# Mutating an antibody Fv against a bacterial MerR-type domain

The antibody Fv in this study covered a mostly helical surface of a bacterial HTH merR-type domain-containing protein. The patch comprised two helices joined by a short loop, plus part of another helix, and mixed hydrophobic and charged side chains. All structures and binding outcomes described here were computed, not measured.

Target sequence: MMADGTLITIREIVKRHNVTSFTVNHYTDIGLLNVVSKKKNVRLYDASEVKERLKRIVELKDQGYPLRLIRMELLKG

Starting Fv: VH: QVQLQQSGAELSKPGASVKMSCKASGYSSDKFAMHWIKQRPGQGLEWIGYIPTSIGVAEYNQNFKDKATLTADKSSSTAYMELSSLTSEDSAVYYCARAYKGVYYWGQGTTLTVSS VL: DIQLTQSPSSLAVSAGDNVTMSCKSSQSLYNRDYGRDVLAWYQQKPGQSPKLLIYWASTRYSGVPDRFTGSGSGTDFTLTISRVQVEDLAIYYCHQYDGTWTFGGGTKLEIK

Predicted complex (target, then binder):
């Protein structure tokens, strides 16, 4: 997967992907989403990377994986 | 058309072990968690544990950790449960269950009878 | 450990009646990652495997008649069956499925 350089905020992630800000912050805290930079205390994420990672997370949730196991699956490899 | 097919009925003696299977078909992914559930005649549902196929390490209800062993074969989409040191208390119907698109589907059940 | 307590343990009603049964959890079932209560209701008829009725506390599974309604949140949940039919004779179980699983003890519904 290739980063395209488009940076988005948590607010835009919430709008685009129909997730909560709590979810985005939680996924960031446990390493599932990566902050690329900060501007004036606003976290910025790579749009492509967020899209791909959230897709993989949804696929595993659909197969019955709890978040702990999703983290193990996606971060080990 | 998703389906879970469980192995046939088992008749066993006290002290023996038995291994039963649950084969998934019609699913789009070989990465899944298979749950196992026990139901004694006239009793409720009791969760045994689950095994995620990609990790291969099961998690158990504490009451079953010395009774059940869960394994899985990712390439054949089949999960297994072995019950050891059988007693009459192990006589039950055993179900497997797996998520498909966020909803759990159940197998038809395997009946185990442990006769003294 | 999450415990689920169902009540009543059994009830008998006439066809056409409305019935309500309760499932109470020892701790909140709200999962902030899903934004939902991780609670399902199952119907089990004699000799059959459990059948899913309701998930996410109130979402009816495909093909389930609209006379089955799930409600509640947090620790208190209710299954309502309106205009009960003879075919609704079953035991009903609530189910917590957030990672590890818990089942309630069941409510047996009999039709006179």
């Amino acid at each position: 997967m290739m980063a395209d350089g488009t940076l988005i905020t948590i607010r835009e992630i919430v709008k685009r992907h129909n997730v909560t800000s709590f979810t985005v912050n939680h996924y960031t805290d446990i390493g599932l989403l990566n902050v690329v930079s900060k501007k004036k205390n606003v976290r910025l994420y790579d749009a492509s990377e967020v899209k791909e990672r959230l897709k993989r997370i949804v696929e595993l949730k659909d197969q019955g994986y709890p978040l702990r196991l999703i983290r193990m699956e996606l971060l080990k490899g | 058309q998703v389906q879970l097919q469980q192995s046939g009925a088992e008749l066993s003696k006290p002290g023996a072990s038995v291994k039963m299977s649950c084969k998934a078909s019609g699913y789009s992914s070989d990465k899944f968690a298979m749950h196992w559930i026990k139901q004694r005649p006239g009793q409720g549902l009791e969760w045994i544990g689950y095994i995620p196929t990609s990790i291969g390490v099961a998690e158990y209800n504490q009451n079953f950790k010395d009774k059940a062993t869960l394994t899985a074969d990712k390439s054949s989409s089949t999960a297994y449960m072995e019950l050891s040191s059988l007693t009459s208390e192990d006589s039950a119907v055993y179900y497997c269950a797996r998520a498909y698109k966020g909803v759990y589907y159940w197998g038809q059940g395997t009946t185990l009878t442990v006769s003294s | 450990d999450i415990q689920l307590t169902q009540s009543p343990s059994s009830l008998a009603v006439s066809a056409g009646d409305n019935v309500t049964m309760s499932c109470k959890s020892s701790q909140s079932l709200y999962n902030r990652d899903y934004g939902r209560d991780v609670l399902a209701w199952y119907q089990q008829k004699p000799g059959q495997s459990p059948k899913l009725l309701i998930y996410w506390a109130s979402t009816r599974y495909s093909g389930v008649p609209d006379r089955f309604t799930g409600s509640g949140s947090g620790t208190d949940f209710t299954l309502t069956i309106s205009r009960v039919q003879v075919e609704d004779l079953a035991i009903y179980y609530c189910h917590q499925y957030d990672g590890t699983w818990t089942f309630g003890g069941g409510t047996k519904l009999e039709i006179k």

Numbering runs sequentially along each chain, not by an antibody scheme. Antibody residues are marked VH or VL, and unmarked residues belong to the target. Each round mutated the baseline, the best design up to that point.

## Round 1: VH Phe32 to Tyr, VH Ala99 to Leu, VH Tyr104 to Phe, VL Arg32 to Lys

VH Phe32 (CDR-H1) grazed Gln63 and Tyr65. In CDR-H3, VH Ala99 rested against Gln63 and VH Tyr104 brushed Gly64, while VL Arg32 (CDR-L1) lay on Phe22. The combination was predicted to be harmful.

VH Leu99 met Gly64 instead, VH Phe104 made no lasting contact, and the other replacements kept their partners. VH Gly102 lost its backbone hydrogen bond to Asp62. The bulkier leucine may have shifted CDR-H3, but its effect was not isolated.

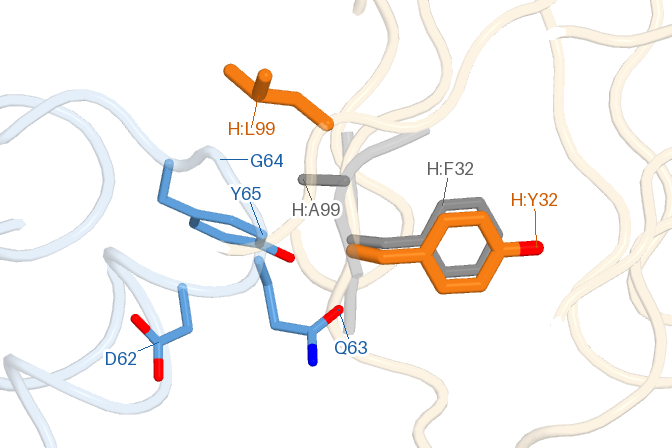
VH Ala99 to Leu and VH Phe32 to Tyr beside Asp62, Gln63, Gly64 and Tyr65, with old side chains gray, new ones orange and target residues blue. Only one of the repeated predictions is pictured each time, with dashes for its possible hydrogen bonds; the discussion ignores those that don't recur across predictions.

## Round 2: VH Lys31 to Arg, VH Gly102 to Trp

VH Lys31 (CDR-H1) lay against Leu60 and formed a salt bridge with Glu73, while VH Gly102 (CDR-H3) bonded to the Asp62 backbone. Predicted affinity was essentially unchanged, and the baseline stood.

The arginine preserved the salt bridge and the Leu60 contact, although it approached the like-charged Arg56. The tryptophan only skimmed Asp62, suggesting that its large ring found little to bury.

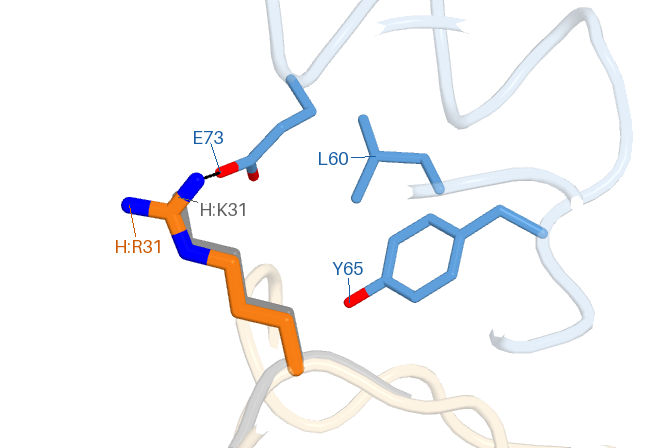
VH Lys31 to Arg near Leu60, Tyr65 and Glu73.

## Round 3: VH Lys31 to Phe, VH Thr53 to Asn, VH Ala99 to Val, VL Arg32 to Tyr

VH Lys31 spanned Leu60 and Glu73, and VH Thr53 (CDR-H2) grazed Tyr65. VH Ala99 touched Gln63, and VL Arg32 touched Phe22. The modelled interface deteriorated.

VH Phe31 traded the salt bridge for packing against Tyr65 and kept Leu60. VH Val99 met Gly64, the other replacements kept their partners, and the VH Gly102 backbone bond again disappeared. Lost polar contacts may have contributed, but no single cause stood out.

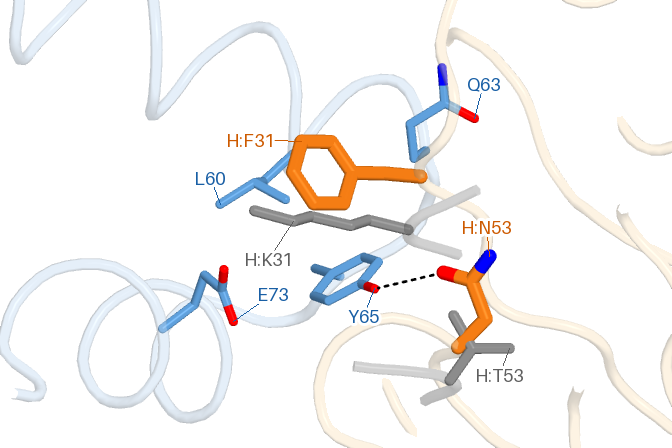
VH Lys31 to Phe and VH Thr53 to Asn near Leu60, Gln63, Tyr65 and Glu73.

## Round 4: VH Pro52 to Lys, VL Arg32 to Tyr

VH Pro52 (CDR-H2) nestled against Tyr65 and Leu69, and VL Arg32 lay on Phe22. This pair was predicted to diminish binding severely.

The complex could not be modelled reliably. A flexible, charged lysine would plausibly suit that hydrophobic patch poorly, although the tyrosine could have shared the blame.

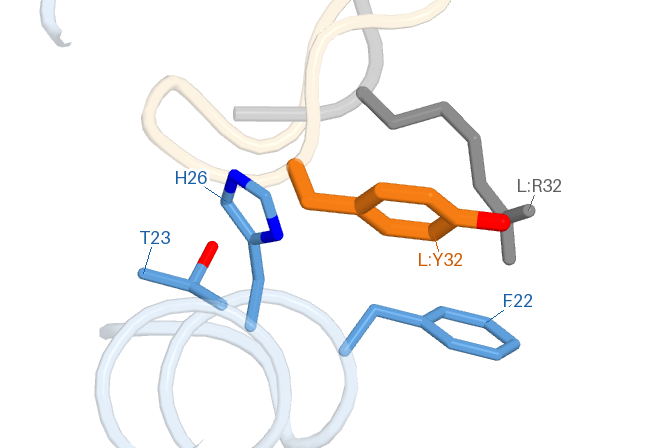
VL Arg32 to Tyr beside Phe22, Thr23 and His26.

## Round 5: VH Lys31 to Phe, VH Ile55 to Leu, VH Ala99 to Leu, VL Arg32 to Ser

VH Ile55 (CDR-H2) covered Leu69 and Met72. VH Lys31 engaged Leu60 and Glu73, VH Ala99 touched Gln63, and VL Arg32 touched Phe22. Predicted affinity was far lower.

No dependable binding arrangement emerged, leaving no contacts to interpret. Disturbing four loops at once may have been too much.

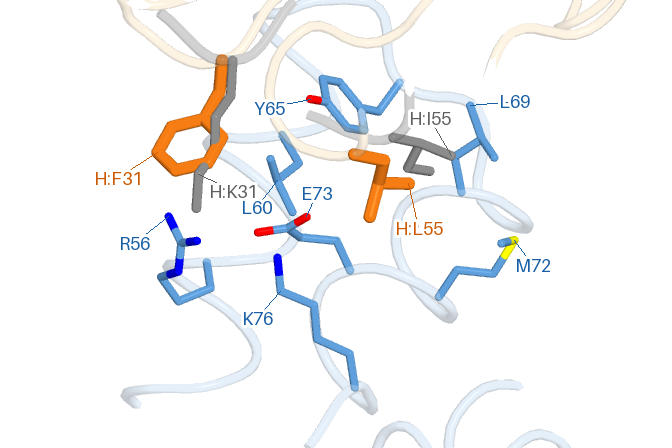
VH Lys31 to Phe and VH Ile55 to Leu among Arg56, Leu60, Tyr65, Leu69, Met72, Glu73 and Lys76.

## Round 6: VH Tyr104 to Val, VL Gly99 to Asp

Both original residues were marginal: VH Tyr104 brushed Gly64, and VL Gly99 (CDR-L3) brushed Pro66. The pair was predicted to boost binding, and both mutations entered the baseline.

VL Asp99 packed against Pro66 and formed a salt bridge with Arg68, which already paired with VH Glu59. VH Val104 made no stable contact, but VH Tyr100 settled against Asp62 and Gln63, while the VH Gly102 bond was lost. Charge pairing or the rearranged CDR-H3 could have supplied the gain.

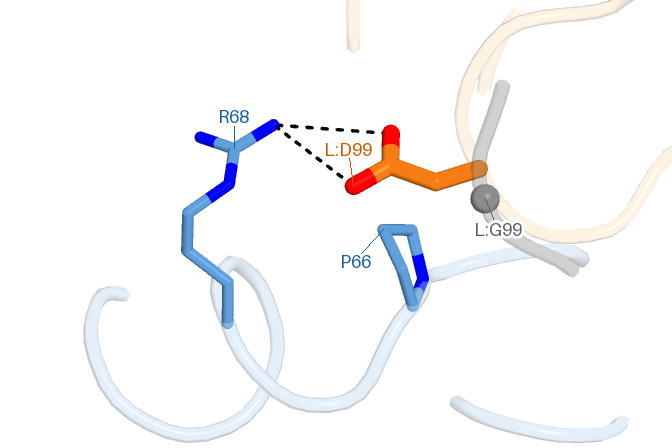
VL Gly99 to Asp beside Pro66 and Arg68.

## Round 7: VH Ser54 to Arg, VL Asp99 to Glu

VH Ser54 (CDR-H2) hydrogen-bonded to Tyr65 and Glu73, and VL Asp99 engaged Pro66 and Arg68. These mutations were expected to hurt.

The glutamate retained both contacts. The arginine lost the serine's hydrogen bonds and brought positive charge near Lys76, making it the likelier cause.

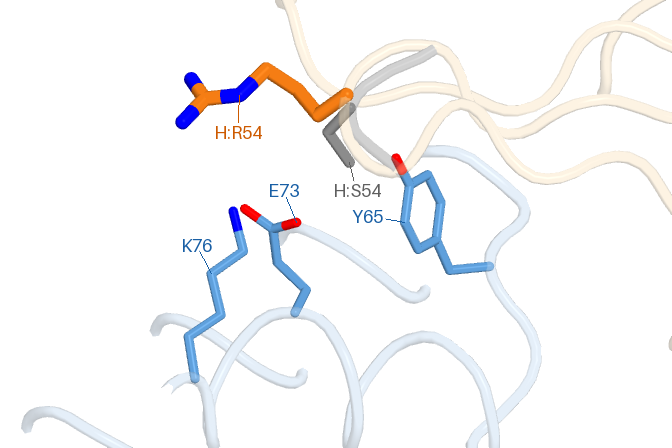
VH Ser54 to Arg near Tyr65, Glu73 and Lys76.

## Round 8: VH Phe32 to Ser, VH Pro52 to Ile

VH Phe32 grazed Gln63 and Tyr65, while VH Pro52 sat against Tyr65 and Leu69. Predicted affinity was lower.

Both replacements kept these partners, but neighboring contacts were reshuffled: VH Lys31 left Leu60, and VH Ile55 gave way to VH Val57 at Leu69. The rigid proline or the aromatic ring may have helped hold the loops in shape.

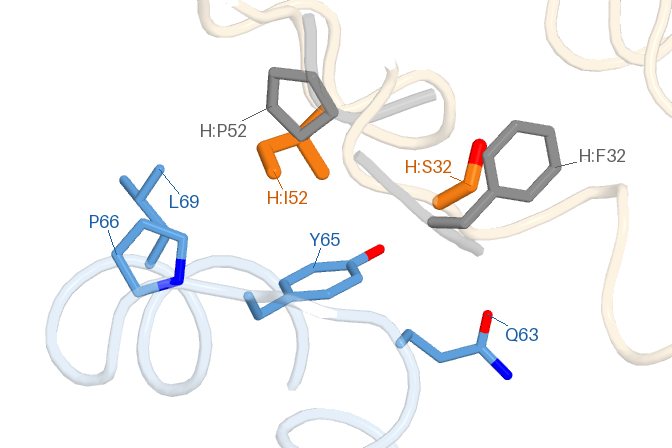
VH Pro52 to Ile and VH Phe32 to Ser near Gln63, Tyr65, Pro66 and Leu69.

## Round 9: VH Tyr100 to His, VL Tyr34 to Trp

VH Tyr100 (CDR-H3) leaned on Asp62 and Gln63. VL Tyr34 (CDR-L1) lay along Lys61 and hydrogen-bonded to its backbone. The mutations were predicted to be harmless, but offered no advantage and were dropped.

The histidine exchanged packing for a hydrogen bond to Gln63, and the tryptophan kept only the packing on Lys61. Gains and losses apparently balanced.

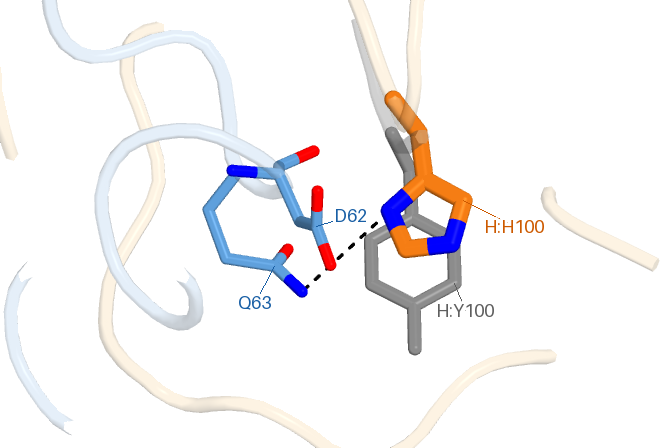
VH Tyr100 to His beside Asp62 and Gln63.

## Round 10: VH Lys31 to Tyr, VL Arg32 to Lys, VL Asp33 to Tyr, VL Tyr34 to Asp

VH Lys31 engaged Leu60 and Glu73. In CDR-L1, VL Arg32 touched Phe22, VL Asp33 hydrogen-bonded to Tyr27 and Lys61, and VL Tyr34 lay along Lys61. The modelled interface held about level, so the baseline remained.

VH Tyr31 kept its partners without the salt bridge, and VL Lys32 stayed on Phe22. VL Tyr33 spread across Phe22, Thr23, His26 and Leu67, hydrogen-bonding to His26, while VL Asp34 formed a salt bridge with Lys61. These additions may only have offset the losses.

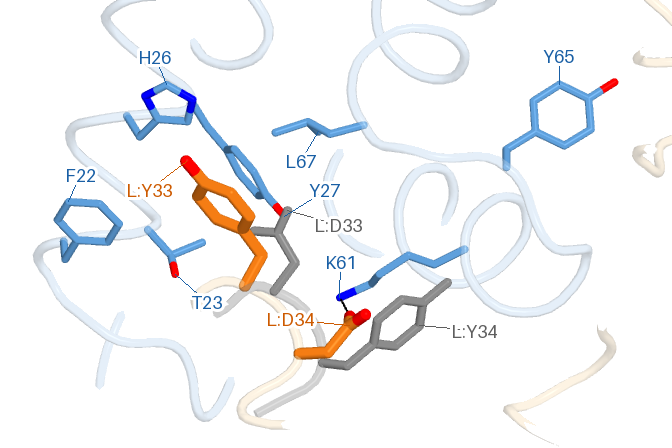
VL Asp33 to Tyr and VL Tyr34 to Asp among Phe22, Thr23, His26, Tyr27, Lys61, Tyr65 and Leu67.

## Round 11: VH Ala33 to Leu, VL Tyr34 to Asn

VH Ala33 (CDR-H1) only skimmed Gln63, Gly64 and Tyr65, whereas VL Tyr34 packed against and hydrogen-bonded to Lys61. The modelled interface improved, and this design became the baseline.

The leucine reached Tyr65 and Leu69, plausibly filling space that alanine had left empty. The asparagine scarcely met Lys61, but neighboring VL Asp33 gained a salt bridge to it. Either change could have helped.

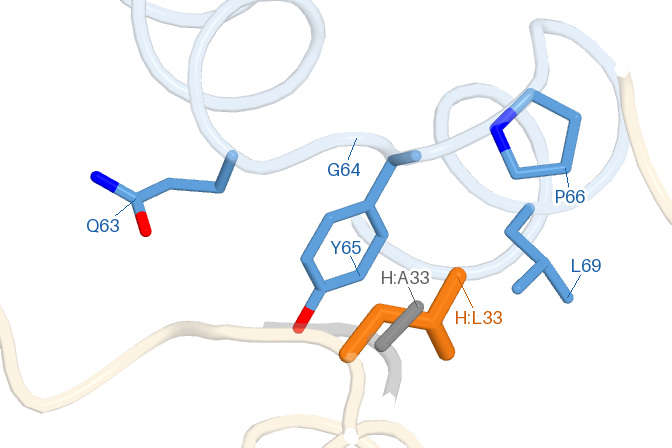
VH Ala33 to Leu near Gln63, Gly64, Tyr65, Pro66 and Leu69.

## Round 12: VL Asp33 to Val, VL Asp99 to Gly

VL Asp33 hydrogen-bonded to Tyr27 and paired with Lys61, while VL Asp99 touched Pro66 and paired with Arg68. Predicted affinity hardly moved, and neither mutation was kept.

The valine packed against Tyr27 and Lys61, and the glycine merely brushed Pro66. Either the lost salt bridges were worth little, as is common in exposed positions, or the valine compensated. This cautioned against crediting VL Asp99 alone for round 6.

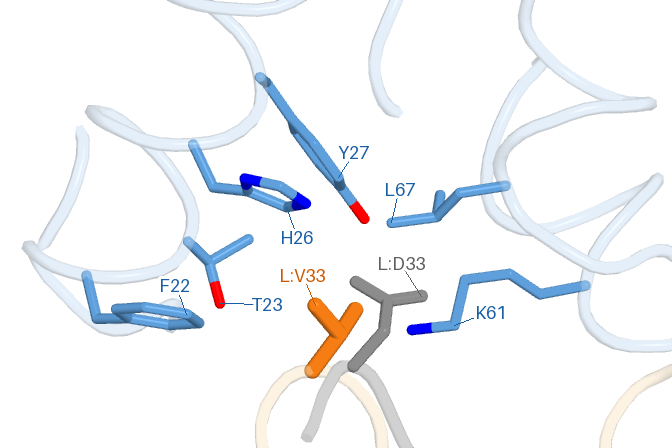
VL Asp33 to Val among Phe22, Thr23, His26, Tyr27, Lys61 and Leu67.

## Round 13: VH Ile55 to Lys, VH Ala99 to Val

VH Ile55 now rested on Met72 and Glu73, and VH Ala99 lightly touched Asp62, Gln63 and Gly64. The pair was expected neither to help nor to hurt, and was set aside.

The lysine gave up that packing but hydrogen-bonded to Glu73 through its backbone, and the valine met Gly64. Both positions seemed to allow some variation in this baseline.

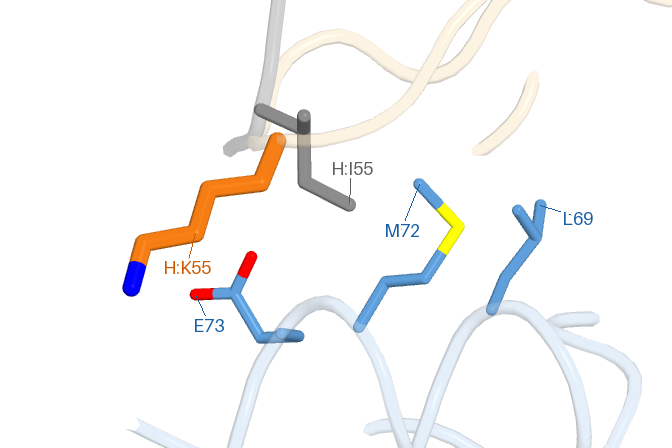
VH Ile55 to Lys near Leu69, Met72 and Glu73.

## Round 14: VH Leu33 to Asn, VH Tyr50 to Leu, VL Asp33 to Val, VL Asn34 to Asp

VH Leu33 touched Tyr65 and Leu69, and VH Tyr50 (CDR-H2) touched Leu69 and hydrogen-bonded to Arg68. VL Asp33 engaged Tyr27 and Lys61, while VL Asn34 grazed Lys61. The set was predicted to be helpful, and all four mutations joined the baseline.

VH Asn33 stayed against Tyr65, hydrogen-bonded to the Gly64 backbone, and made a backbone-to-backbone bond with Gln63. VH Leu50 barely reached its old partners, but VH Ile55 regained Leu69. VL Val33 lay on Tyr27, and VL Asp34 took over the Lys61 salt bridge. Satisfying the target loop's backbone polar groups was a plausible benefit, though no mutation was tested alone.

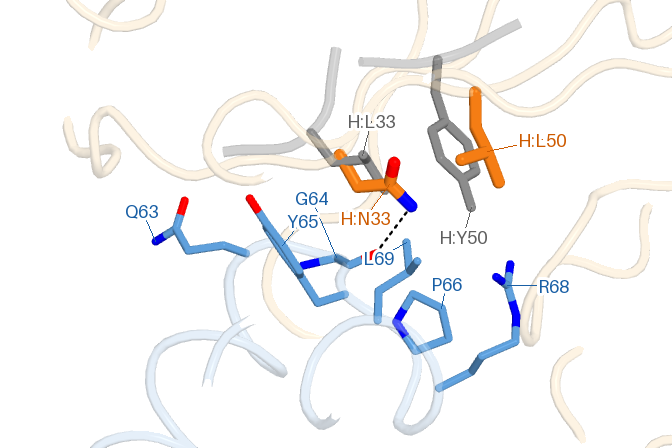
VH Leu33 to Asn and VH Tyr50 to Leu near Gln63, Gly64, Tyr65, Pro66, Arg68 and Leu69.

## Round 15: VH Phe32 to Val, VH Pro52 to Ile, VH Glu59 to Trp, VL Arg32 to Trp

VH Phe32 grazed Gln63 and Tyr65, VH Pro52 sat against Tyr65 and Leu69, VH Glu59 (CDR-H2) paired with Arg68, and VL Arg32 lay on Phe22. The modelled interface deteriorated sharply.

The Fv could no longer be placed with confidence. Losing the proline and an acidic partner for Arg68 while adding two bulky rings offered several possible causes.

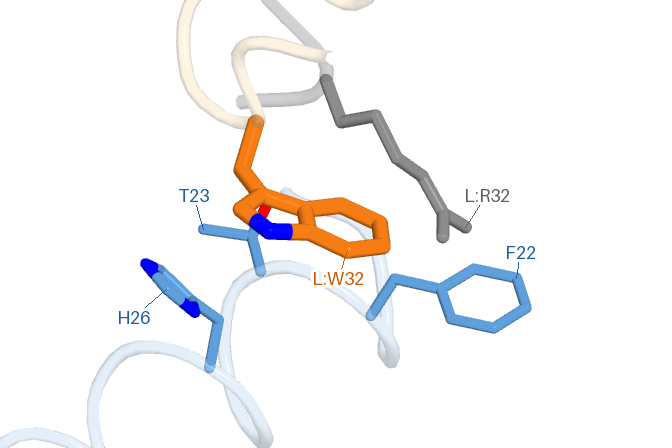
VL Arg32 to Trp beside Phe22, Thr23 and His26.

## The resulting design and what the target wants

The round 14 design was the best overall, with a confidently modelled interface and far higher predicted affinity than the start. Its mutations were VH Ala33 to Asn, VH Tyr50 to Leu, VH Tyr104 to Val, VL Asp33 to Val, VL Tyr34 to Asp and VL Gly99 to Asp.

Final Fv: VH: QVQLQQSGAELSKPGASVKMSCKASGYSSDKFNMHWIKQRPGQGLEWIGLIPTSIGVAEYNQNFKDKATLTADKSSSTAYMELSSLTSEDSAVYYCARAYKGVVYWGQGTTLTVSS VL: DIQLTQSPSSLAVSAGDNVTMSCKSSQSLYNRVDGRDVLAWYQQKPGQSPKLLIYWASTRYSGVPDRFTGSGSGTDFTLTISRVQVEDLAIYYCHQYDDTWTFGGGTKLEIK

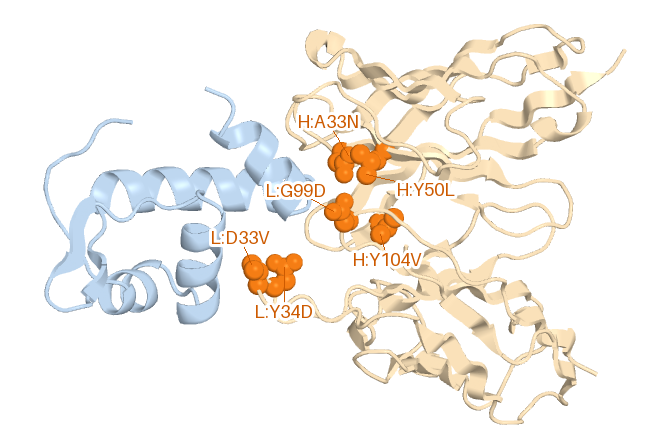
The final complex, with the target pale blue, the Fv pale orange and side chains that differ from the start shown as orange spheres.

The predictions favored hydrogen bonding along the stretch from Asp62 to Tyr65, supplied by VH Asn33, VH Arg98 and the CDR-H3 backbone, with a small hydroxyl at VH Ser54 linking Tyr65 and Glu73. They also favored compact hydrophobic cover: VH Pro52 on Tyr65 and Leu69, VH Ile55 on Leu69 and Met72, and VL Val33 on Tyr27.

Complementary charges completed the favored arrangement, with VH Lys31 facing Glu73, VL Asp34 facing Lys61, and VH Glu59 and VL Asp99 facing Arg68. Several of these salt bridges could nevertheless be lost without net predicted cost.

Because mutations always came in groups, the cautions are inferences. The predictions argued against replacing VH Pro52 or VH Phe32, and against arginine at VH 54, near Lys76. They also disfavored leucine at VH 99 and an aromatic ring at VL 32, where only arginine and lysine appeared in designs that held their predicted affinity.